# Interface Notebook: Mutating a Two-Helix Minibinder Against a DUF4440 Domain

The target was a DUF4440 domain-containing protein from Polynucleobacter.

Target sequence: MAANQNDIEVEAELLERQSVQYIQEQNWDALEAMLDPACQFIAKSGSYDRTSAMKLMKEMNLGPVEFKDFKVTQAGDNLIVSFCIAAIEYRDGTQLSPQFSPRLSVWKTQNGQRKCIAYADLIAS

Starting binder sequence: SSSEILKRFKWYQMQQLIELLLRFIRFMRKIRKKSGNNGKISPRDERILSMMLRILIRMARQLAQ

Structure prediction before any mutation:
């Protein structure tokens, strides 16, 4: 049990870091491959399906990031991941605020691979 | 200022890289113990190692910019 908890915590952090790196690289094929076809994204601006979430992320100009406070639970074939992220993001040549804000995601296992099926951007107003 | 914020993030990126390198080393030692004499790595462990390595390389490139 303790070894399984450590293993899923490492894997979850790697999944979140890898998805952010694909955004930073603008490697959209690799990013889309991490998303389940039925995934749902929710943010302050509304809810998104896989296609509209990819469109939103392609409009990001994501710079350096910092993660903290990863917590992971396993529910059957799903990892439920919470964490905080602070990021430098550029819009029309201006830098956006780099404050930490919480995230919640769910990653299912499919054919030995993890796919994101839900992601919530919980930025406080 | 913007310059101070960028310096802060560059410092944090260095700390994150060091931490992940240490985790990579510990994970490699754990796999070496599990694999015994023939050195076979399970498909799951191979996937995790590949992910760690890709992340480490990216972080190092970002710091060099």
């Amino acid at each position: 049990m303790a070894a399984n908890q450590n293993d899923i915590e490492v894997e979850a952090e790697l999944l979140e870091r890898q998805s952010v790196q694909y955004i930073q690289e603008q490697n959209w094929d690799a990013l889309e491959a991490m998303l389940d076809p039925a995934c749902q994204f929710i943010a302050k601006s509304g809810s998104y399906d896989r296609t509209s979430a990819m469109k939103l992320m392609k409009e990001m100009n994501l710079g350096p990031v910092e993660f903290k406070d990863f917590k992971v639970t396993q529910a059957g074939d799903n990892l439920i991941v919470s964490f905080c992220i602070a990021a430098i993001e550029y819009r029309d040549g201006t830098q956006l605020s780099p404050q930490f804000s919480p995230r919640l995601s769910v990653w299912k296992t499919q054919n030995g691979q993890r796919k994101c099926i839900a992601y919530a951007d919980l930025i406080a107003s | 200022s913007s310059s101070e914020i960028l310096k802060r993030f560059k410092w944090y990126q260095m700390q994150q890289l060091i931490e992940l390198l240490l985790r990579f080393i510990r994970f490699m030692r754990k796999i070496r113990k599990k694999s015994g004499n023939n050195g076979k790595i399970s498909p799951r462990d191979e996937r995790i190692l590949s992910m760690m390595l890709r992340i480490l390389i990216r972080m190092a490139r970002q710091l060099a910019q």

All structures here were modelled, and every reported effect on binding came from a computed judgement of the interface, not from a bench measurement.

## 1. p.Ile5Glu/p.Arg58Asn

Both mutations were made in the starting binder. Ile5, on helix 1, lay against the target's loop residue Pro98. Arg58, on helix 2, packed on the target's Gln21 and Glu25 and formed a salt bridge with Glu25.

In our computational screen, p.Ile5Glu/p.Arg58Asn was predicted to strengthen binding, and it became the running best. Glu5 kept the contact with Pro98. Asn58 hydrogen-bonded to Gln21 and Glu25 and still packed on Gln21. Asn probably suited this polar patch because it can hydrogen-bond without carrying a charge, but the contacts did not show why losing a salt bridge should help, or which mutation mattered.

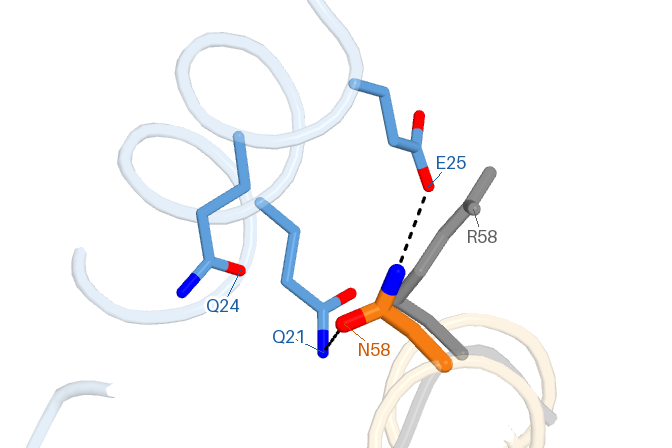
Close-up of p.Arg58Asn, with the old side chain gray, the new one orange and the target's Gln21, Gln24 and Glu25 blue. Dashes in these pictures mark polar contacts in a single prediction; the text counts only contacts that most of the models share.

## 2. p.Leu6Phe/p.Arg8Lys

Both positions were on helix 1. In the running best, Leu6 packed on the target's strand residue Ile88, while Arg8 only grazed the target's Glu66 and Pro98.

If the binder is given p.Leu6Phe/p.Arg8Lys, it will likely bind the target worse; the running best was kept. Phe6 still packed on Ile88, but Lys8 made no lasting contact, and binder Glu5 lost its place against Pro98. The larger Phe may have fitted less well beside Ile88, though the pair could not be separated.

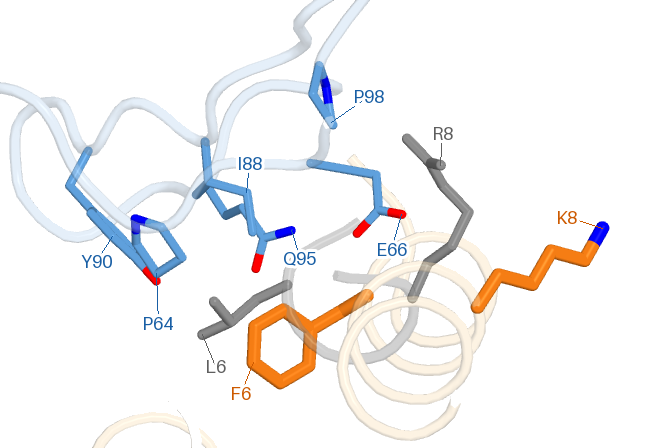
Close-up of p.Leu6Phe and p.Arg8Lys beside the target's Pro64, Glu66, Ile88, Tyr90, Gln95 and Pro98.

## 3. p.Phe9Asn/p.Arg44Gln

Phe9, on helix 1, covered a largely nonpolar patch of the target: Pro64, Val65, Ala86, Ala87, Ile88 and Pro98. Arg44, on helix 2, formed a salt bridge with the target's Glu11.

The short version for p.Phe9Asn/p.Arg44Gln: likely far worse binding. The running best did not change. Asn9 hydrogen-bonded to Gln95 and to the backbone of Ile88 and Leu96, but of the old patch it touched only Ile88. Gln44 kept a hydrogen bond to Glu11 without the salt bridge. Elsewhere, binder Asp45 came near the target's Asp7, a like charge. The likeliest reason was that a small polar side chain could not replace Phe's nonpolar contact, although the loss of charge at position 44 may have added to the damage.

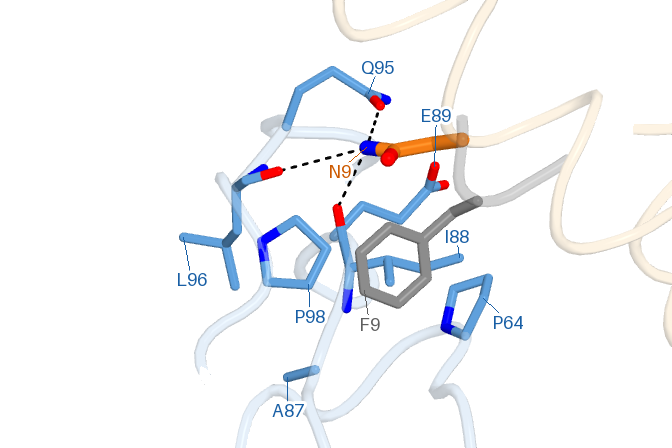
Close-up of p.Phe9Asn beside the target's Pro64, Ala87, Ile88, Glu89, Gln95, Leu96 and Pro98.

## 4. p.Arg23Tyr/p.Met52Gln

Arg23, on helix 1, formed a salt bridge with the target's Glu13. Met52, on helix 2, packed on the target's helix residue Leu14.

In our computational screen, p.Arg23Tyr/p.Met52Gln was predicted to weaken binding greatly, so the running best stayed in place. The model gave no placement of this mutant that could be trusted, so its new contacts could not be read. Chemically, Tyr has no positive charge to pair with Glu13, and Gln is a more polar neighbor for Leu14 than Met. Either could have contributed.

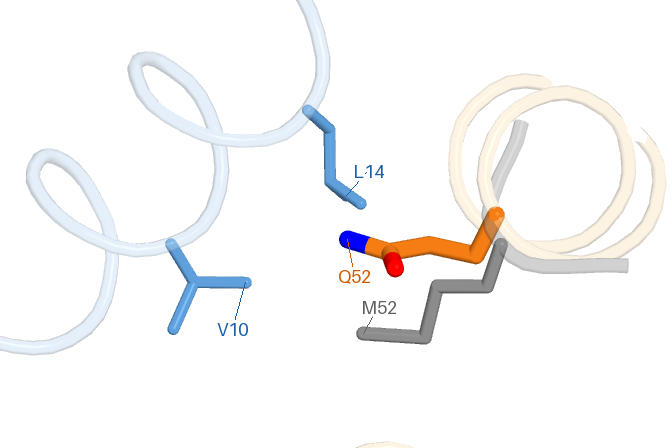
Close-up of p.Met52Gln, with the mutant laid onto the earlier design's pose, beside the target's Val10 and Leu14.

## 5. p.Leu6Glu/p.Leu20Val

Leu6 again began against the target's Ile88. Leu20, also on helix 1, had only a marginal contact with the target's Leu14.

If the binder is given p.Leu6Glu/p.Leu20Val, it will likely bind the target worse, and the running best was retained. Glu6 held no steady contact with the target, while Val20 now packed on the target's Arg17. The probable cause was a charged side chain where Leu had met nonpolar Ile88, but Val20 was not tested separately.

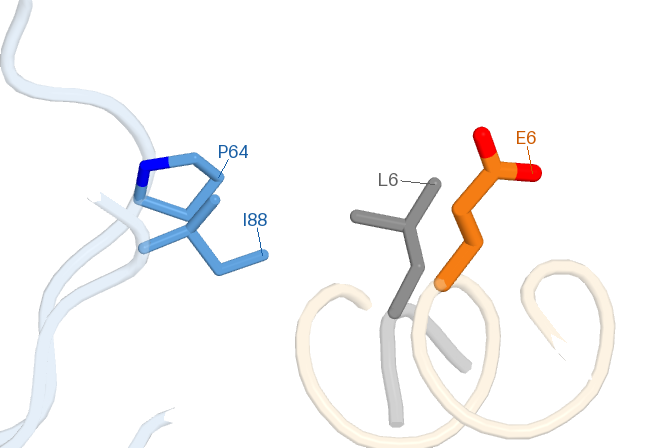
Close-up of p.Leu6Glu beside the target's Pro64 and Ile88.

## 6. p.Ser2Val/p.Met52Asn

Ser2, near the start of helix 1, had no steady contact with the target. Met52 packed on the target's Leu14.

The short version for p.Ser2Val/p.Met52Asn: likely far worse binding. The running best carried on unchanged. Once more the modelled placement was too uncertain to assign contacts. Polar Asn was probably a poor replacement for Met beside Leu14, which would agree with the result for the earlier mutant carrying Gln52, but both came with a second mutation.

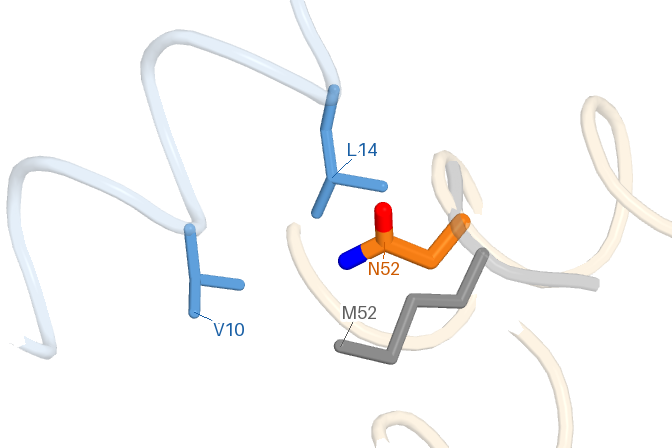
Close-up of p.Met52Asn, with the mutant laid onto the earlier design's pose, beside the target's Val10 and Leu14.

## 7. p.Phe9Tyr/p.Ile55Tyr

Phe9 covered the target's Pro64, Val65, Ala86, Ala87, Ile88 and Pro98. Ile55, on helix 2, packed on the target's Leu14, Arg17, Gln18 and Gln21, and its backbone hydrogen-bonded to Gln21.

In our computational screen, p.Phe9Tyr/p.Ile55Tyr was predicted to weaken binding severely, and the running best stood. Tyr9 packed only on Pro64. Tyr55 kept Arg17, Gln21 and the backbone hydrogen bond, but lost Leu14 and Gln18. Binder Glu5 also left Pro98, and Gln62 lost its hydrogen bond to the target's Gln24. Tyr's added hydroxyl, polar and slightly bulkier, probably suited neither nonpolar contact.

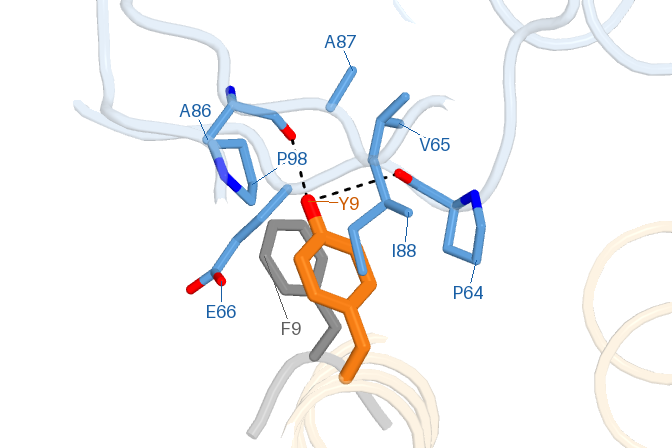
Close-up of p.Phe9Tyr beside the target's Pro64, Val65, Glu66, Ala86, Ala87, Ile88 and Pro98.

## 8. p.Tyr12Arg/p.Arg54Ser

Tyr12, on helix 1, packed on the target's Glu66. Arg54, on helix 2, packed on the target's Gln18 and Tyr22.

If the binder is given p.Tyr12Arg/p.Arg54Ser, it will likely bind the target better, so this mutant became the running best. Arg12 still packed on Glu66 and added a salt bridge to it. Ser54 hydrogen-bonded to Gln21. Nearby, binder Gln13 reached Pro64 and Asn58 hydrogen-bonded to Gln24, while Glu5 lost Pro98 and Phe9 lost Ala87. Placing a positive charge beside Glu66 was a plausible source of the gain, though Ser54 may have shared in it.

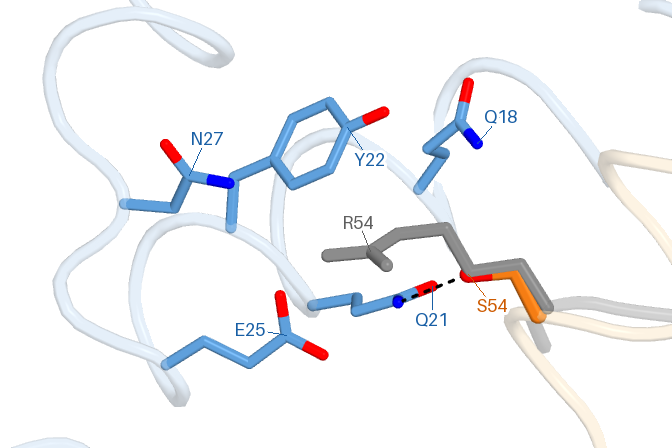
Close-up of p.Arg54Ser beside the target's Gln18, Gln21, Tyr22, Glu25 and Asn27.

## 9. p.Arg23Lys/p.Asn58Leu

Arg23 still paired with the target's Glu13. Asn58, carried forward from the first mutant, packed on the target's Gln21 and hydrogen-bonded to Gln24.

The short version for p.Arg23Lys/p.Asn58Leu: likely far worse binding. The running best was not replaced. Lys23 kept the salt bridge with Glu13. Leu58 kept Gln21 but lost the hydrogen bond to Gln24. The whole binder also moved in the model, and binder Leu6 and Ile48 lost their contacts with Ile88 and Leu14. Leu cannot hydrogen-bond through its side chain, a likely handicap here, but that alone hardly accounted for so large a predicted loss.

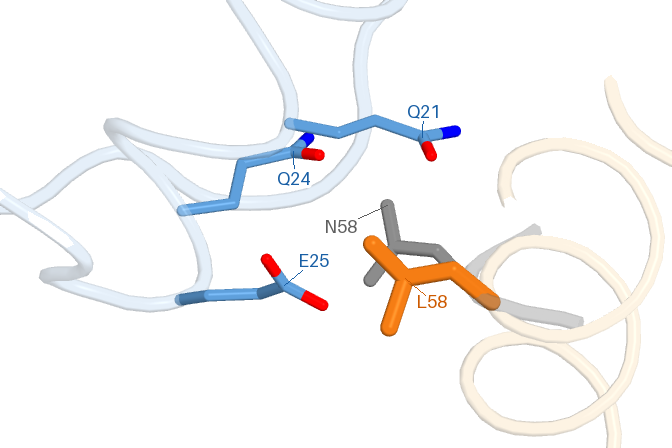
Close-up of p.Asn58Leu beside the target's Gln21, Gln24 and Glu25.

## 10. p.Phe9Leu/p.Asn58Leu

Phe9 now packed on the target's Pro64, Val65, Glu66, Ala86, Ile88 and Pro98. Asn58 contacted Gln21 and Gln24 as before.

In our computational screen, p.Phe9Leu/p.Asn58Leu was predicted to weaken binding by a wide margin, and the running best held. The model did not settle on a believable placement, leaving no reliable contacts to compare. Leu is smaller than Phe and lacks its aromatic ring, so it probably covered the patch less fully, but the share owed to Leu58 was unknown.

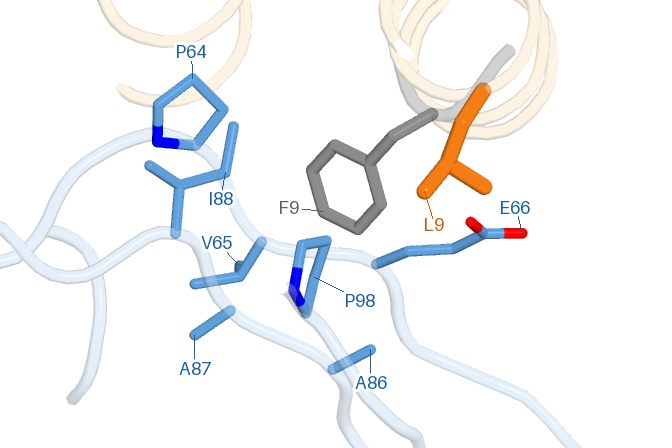
Close-up of p.Phe9Leu, with the mutant laid onto the earlier design's pose, beside the target's Pro64, Val65, Glu66, Ala86, Ala87, Ile88 and Pro98.

## 11. p.Phe9Leu/p.Gln16Ala

Phe9 began with the same six target contacts. Gln16, on helix 1, packed on the target's Glu66 and hydrogen-bonded to the backbone of Phe67.

If the binder is given p.Phe9Leu/p.Gln16Ala, it will likely bind the target worse; the running best remained. Leu9 packed only on Ile88, and Ala16 had just a faint contact with Arg17. Binder Gln13 lost both Pro64 and its hydrogen bond to the backbone of Val65, and binder Arg47 lost its salt bridge with Glu11. Two smaller side chains probably left this side of the interface thinly covered.

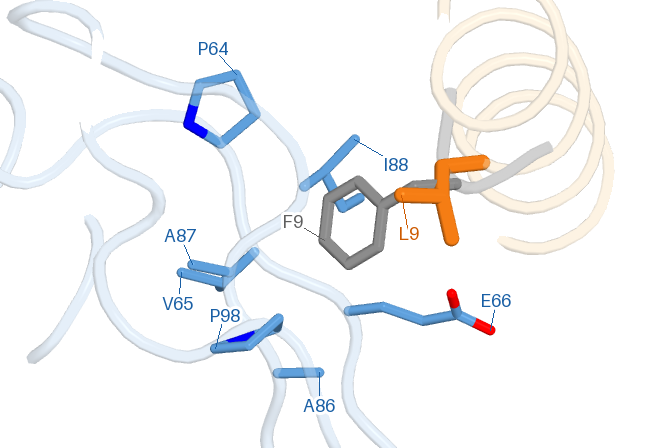
Close-up of p.Phe9Leu with a confident mutant pose, beside the target's Pro64, Val65, Glu66, Ala86, Ala87, Ile88 and Pro98.

## 12. p.Met52Phe/p.Met59Asp

Met52 packed on the target's Leu14. Met59, further along helix 2, made only slight contact with the target's Arg17.

The short version for p.Met52Phe/p.Met59Asp: likely no real change. The running best was therefore kept. Phe52 packed on both Val10 and Leu14, while Asp59 touched Arg17 as lightly as Met had. Binder Ile48 lost its contact with Leu14. The added nonpolar contact from Phe52 may have been offset by that loss, or by an unseen cost of Asp59.

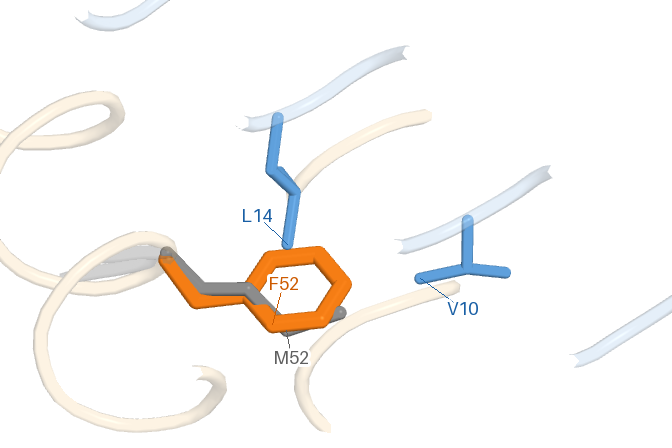
Close-up of p.Met52Phe beside the target's Val10 and Leu14.

## 13. p.Arg12His/p.Gln62Leu

Arg12 packed on the target's Glu66 and formed a salt bridge with it. Gln62, near the end of helix 2, brushed the target's Gln24, Gly63 and Pro64.

In our computational screen, p.Arg12His/p.Gln62Leu was predicted to leave binding about the same, and the running best was not updated. His12 still packed on Glu66 and hydrogen-bonded to it. Leu62 packed on Gln24 and Pro64, and binder Asn58 gained contact with Glu25. The retained polar link to Glu66 and the firmer packing by Leu62 probably balanced the lost salt bridge.

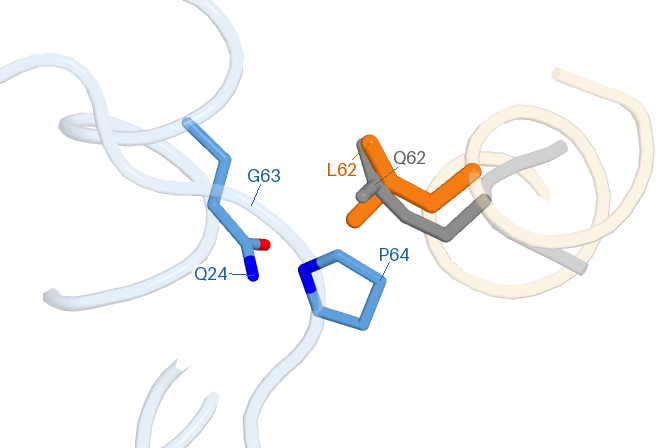
Close-up of p.Gln62Leu beside the target's Gln24, Gly63 and Pro64.

## 14. p.Glu5Ser/p.Met51Leu

Glu5 hydrogen-bonded to the target's Ser97. Met51, on helix 2, packed on the target's Leu14, Leu15 and Gln18.

If the binder is given p.Glu5Ser/p.Met51Leu, it will likely bind the target far worse. The running best stayed as it was. Ser5 lost the hydrogen bond and only skimmed Pro98, and Leu51 lost Leu15. Binder Leu6, Ile48 and Ile55 also gave up contacts with Ile88, Leu14 and Gln18, respectively. Shorter side chains probably reached less of the target, but such mild replacements did not obviously explain the size of the drop.

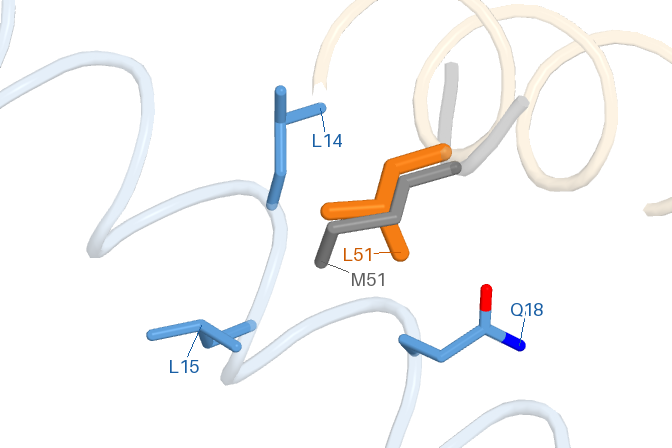
Close-up of p.Met51Leu beside the target's Leu14, Leu15 and Gln18.

## 15. p.Gln13Lys/p.Leu20Phe

Gln13, on helix 1, packed on the target's Pro64 and hydrogen-bonded to the backbone of Val65. Leu20 skirted the target's Leu14 and Arg17.

The short version for p.Gln13Lys/p.Leu20Phe: likely far worse binding. The running best was left alone. Lys13 kept the hydrogen bond to the backbone of Val65 but lost Pro64. Phe20 packed on Leu14, yet binder Leu6 lost Ile88 and Phe9 lost Val65 and Glu66. A charged Lys was probably less at home than Gln beside Pro64, while bulky Phe20 may also have disturbed the fit.

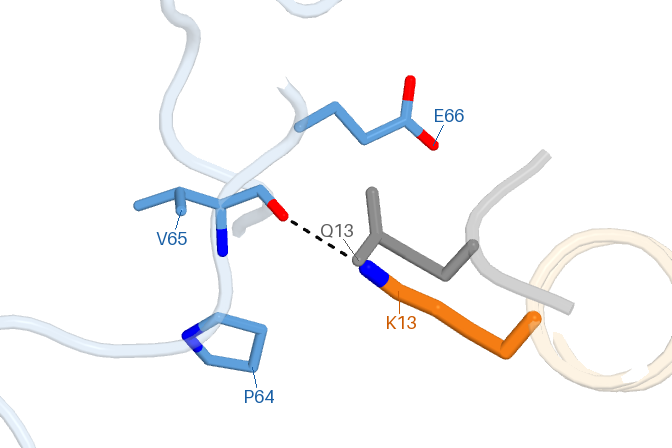
Close-up of p.Gln13Lys beside the target's Pro64, Val65 and Glu66.

## 16. p.Arg12Gln/p.Ile55Met

Arg12 packed on the target's Glu66 and formed a salt bridge with it. Ile55 packed on Leu14, Arg17 and Gln18.

In our computational screen, p.Arg12Gln/p.Ile55Met was predicted to weaken binding heavily, and the running best persisted. No dependable placement emerged, so the mutant's contacts remained unknown. Gln is uncharged and could not keep the salt bridge with Glu66, a likely handicap, but the effect of Met55 could not be told apart from it.

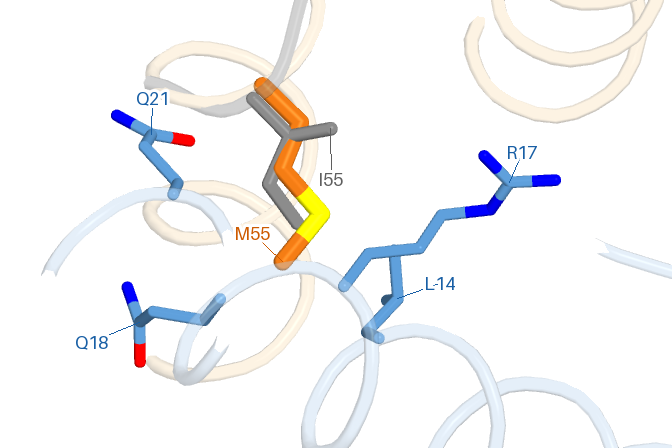
Close-up of p.Ile55Met, with the mutant laid onto the earlier design's pose, beside the target's Leu14, Arg17, Gln18 and Gln21.

## 17. p.Gln13Ile/p.Met52Phe

Gln13 packed on the target's Pro64 and hydrogen-bonded to the backbone of Val65. Met52 packed on Leu14.

If the binder is given p.Gln13Ile/p.Met52Phe, it will likely bind the target better, and this mutant became the running best. Ile13 gave up the hydrogen bond but packed on Pro64, Val65 and Glu66. Phe52 packed on Val10 and Leu14. Binder Gln62 gained Gln24, while Ile48 lost Leu14. Wider nonpolar contact at both positions probably helped, but the pair did not show how much each contributed.

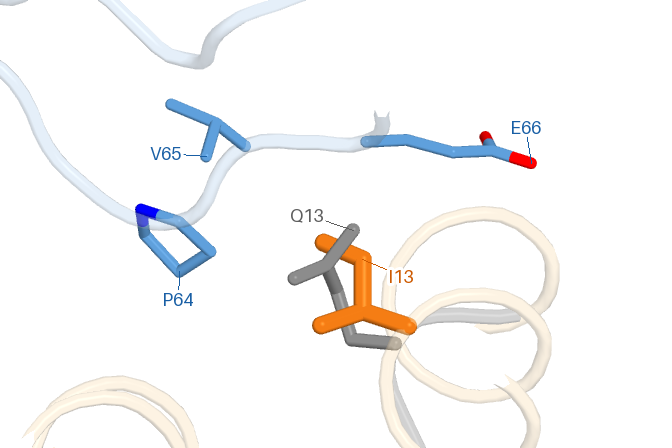
Close-up of p.Gln13Ile beside the target's Pro64, Val65 and Glu66.

## 18. p.Phe9Gly/p.Asn58His

Phe9 packed on the target's Pro64, Val65, Glu66, Ala86, Ile88 and Pro98. Asn58 packed on Gln21 and hydrogen-bonded to Gln24.

The short version for p.Phe9Gly/p.Asn58His: likely worse binding. The running best was unchanged. Gly9 barely met Ile88. His58 packed on Gln21 and Glu25 and hydrogen-bonded to Gln24 and Glu25. Binder Leu6 lost Ile88, and Ile13 lost Val65 and Glu66. The new polar contacts probably did not make up for removing Phe's whole side chain.

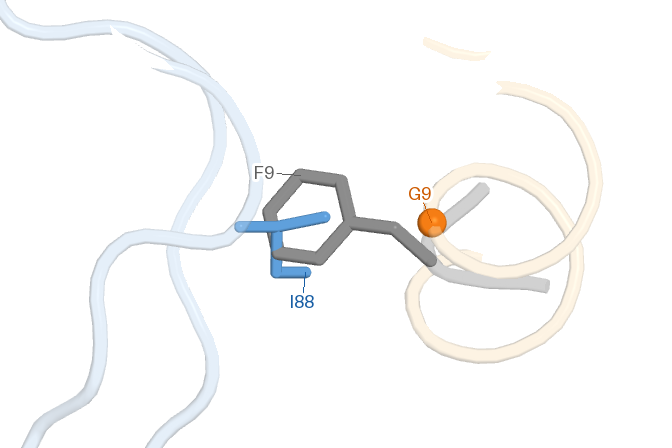
Close-up of p.Phe9Gly, with the old binder laid onto the new pose, beside the target's Ile88.

## The overall best

The best design was the p.Gln13Ile/p.Met52Phe mutant, which also carried p.Ile5Glu, p.Tyr12Arg, p.Arg54Ser and p.Arg58Asn. It was predicted to bind far better than the starting binder.

Final binder sequence: SSSEELKRFKWRIMQQLIELLLRFIRFMRKIRKKSGNNGKISPRDERILSMFLSILINMARQLAQ

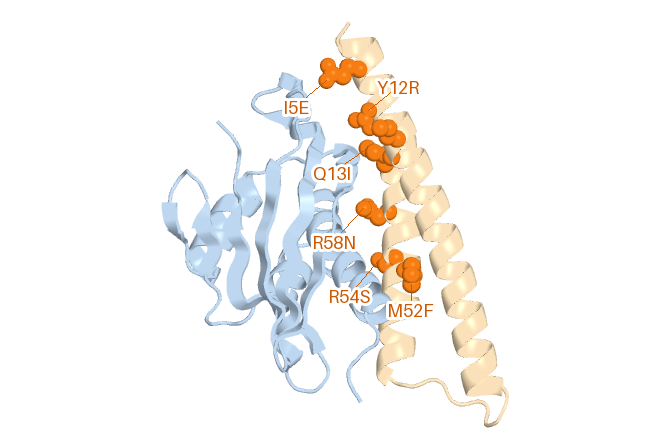
The whole final complex, with the target pale blue, the binder pale orange and the side chains that differ from the start shown as orange spheres.

## What this target favors in a binder

Every mutant carried two mutations, so these lessons are what the predictions favor, not proven single effects.

On helix 1, the predictions favored Phe at position 9, against the target's Pro64, Val65, Glu66, Ala86, Ile88 and Pro98. Asn, Tyr, Leu and Gly there all came in mutants predicted to bind worse. Leu6 was favored beside Ile88, where Phe and Glu both belonged to weaker mutants. At position 13, nonpolar Ile appeared in an improved pair and charged Lys in a much poorer one.

On helix 2, the surface around Val10, Leu14 and Leu15 favored nonpolar side chains: Met51, Phe52 and Ile55. Gln or Asn at position 52 is best avoided. Phe52 came once with no change and once with a gain. Position 55 fared poorly as Tyr or Met, so being nonpolar was not necessarily enough.

The target's acidic residues favored well-placed partners. Arg12 met Glu66, and His was tolerated there in its pair. Arg23 met Glu13, but Lys kept that salt bridge in a much weaker mutant, so the bridge alone was no guarantee. Lys30 with Asp7, Arg44 and Arg47 with Glu11, and Arg61 with Glu25 completed the charged contacts in the final model. Of these four, only Arg44 was mutated, in a pair that did far worse.

More charge was not always better. Asn58, facing Gln21 and Gln24, replaced an arginine in an improved pair, while Leu58 appeared only in much weaker ones. Glu5 and Ser54 also arrived in improved pairs, though their own shares remain unknown. The predictions thus favor keeping Phe9 and the nonpolar face of helix 2, matching the acidic residues with positive charge, and using small polar side chains near the glutamines.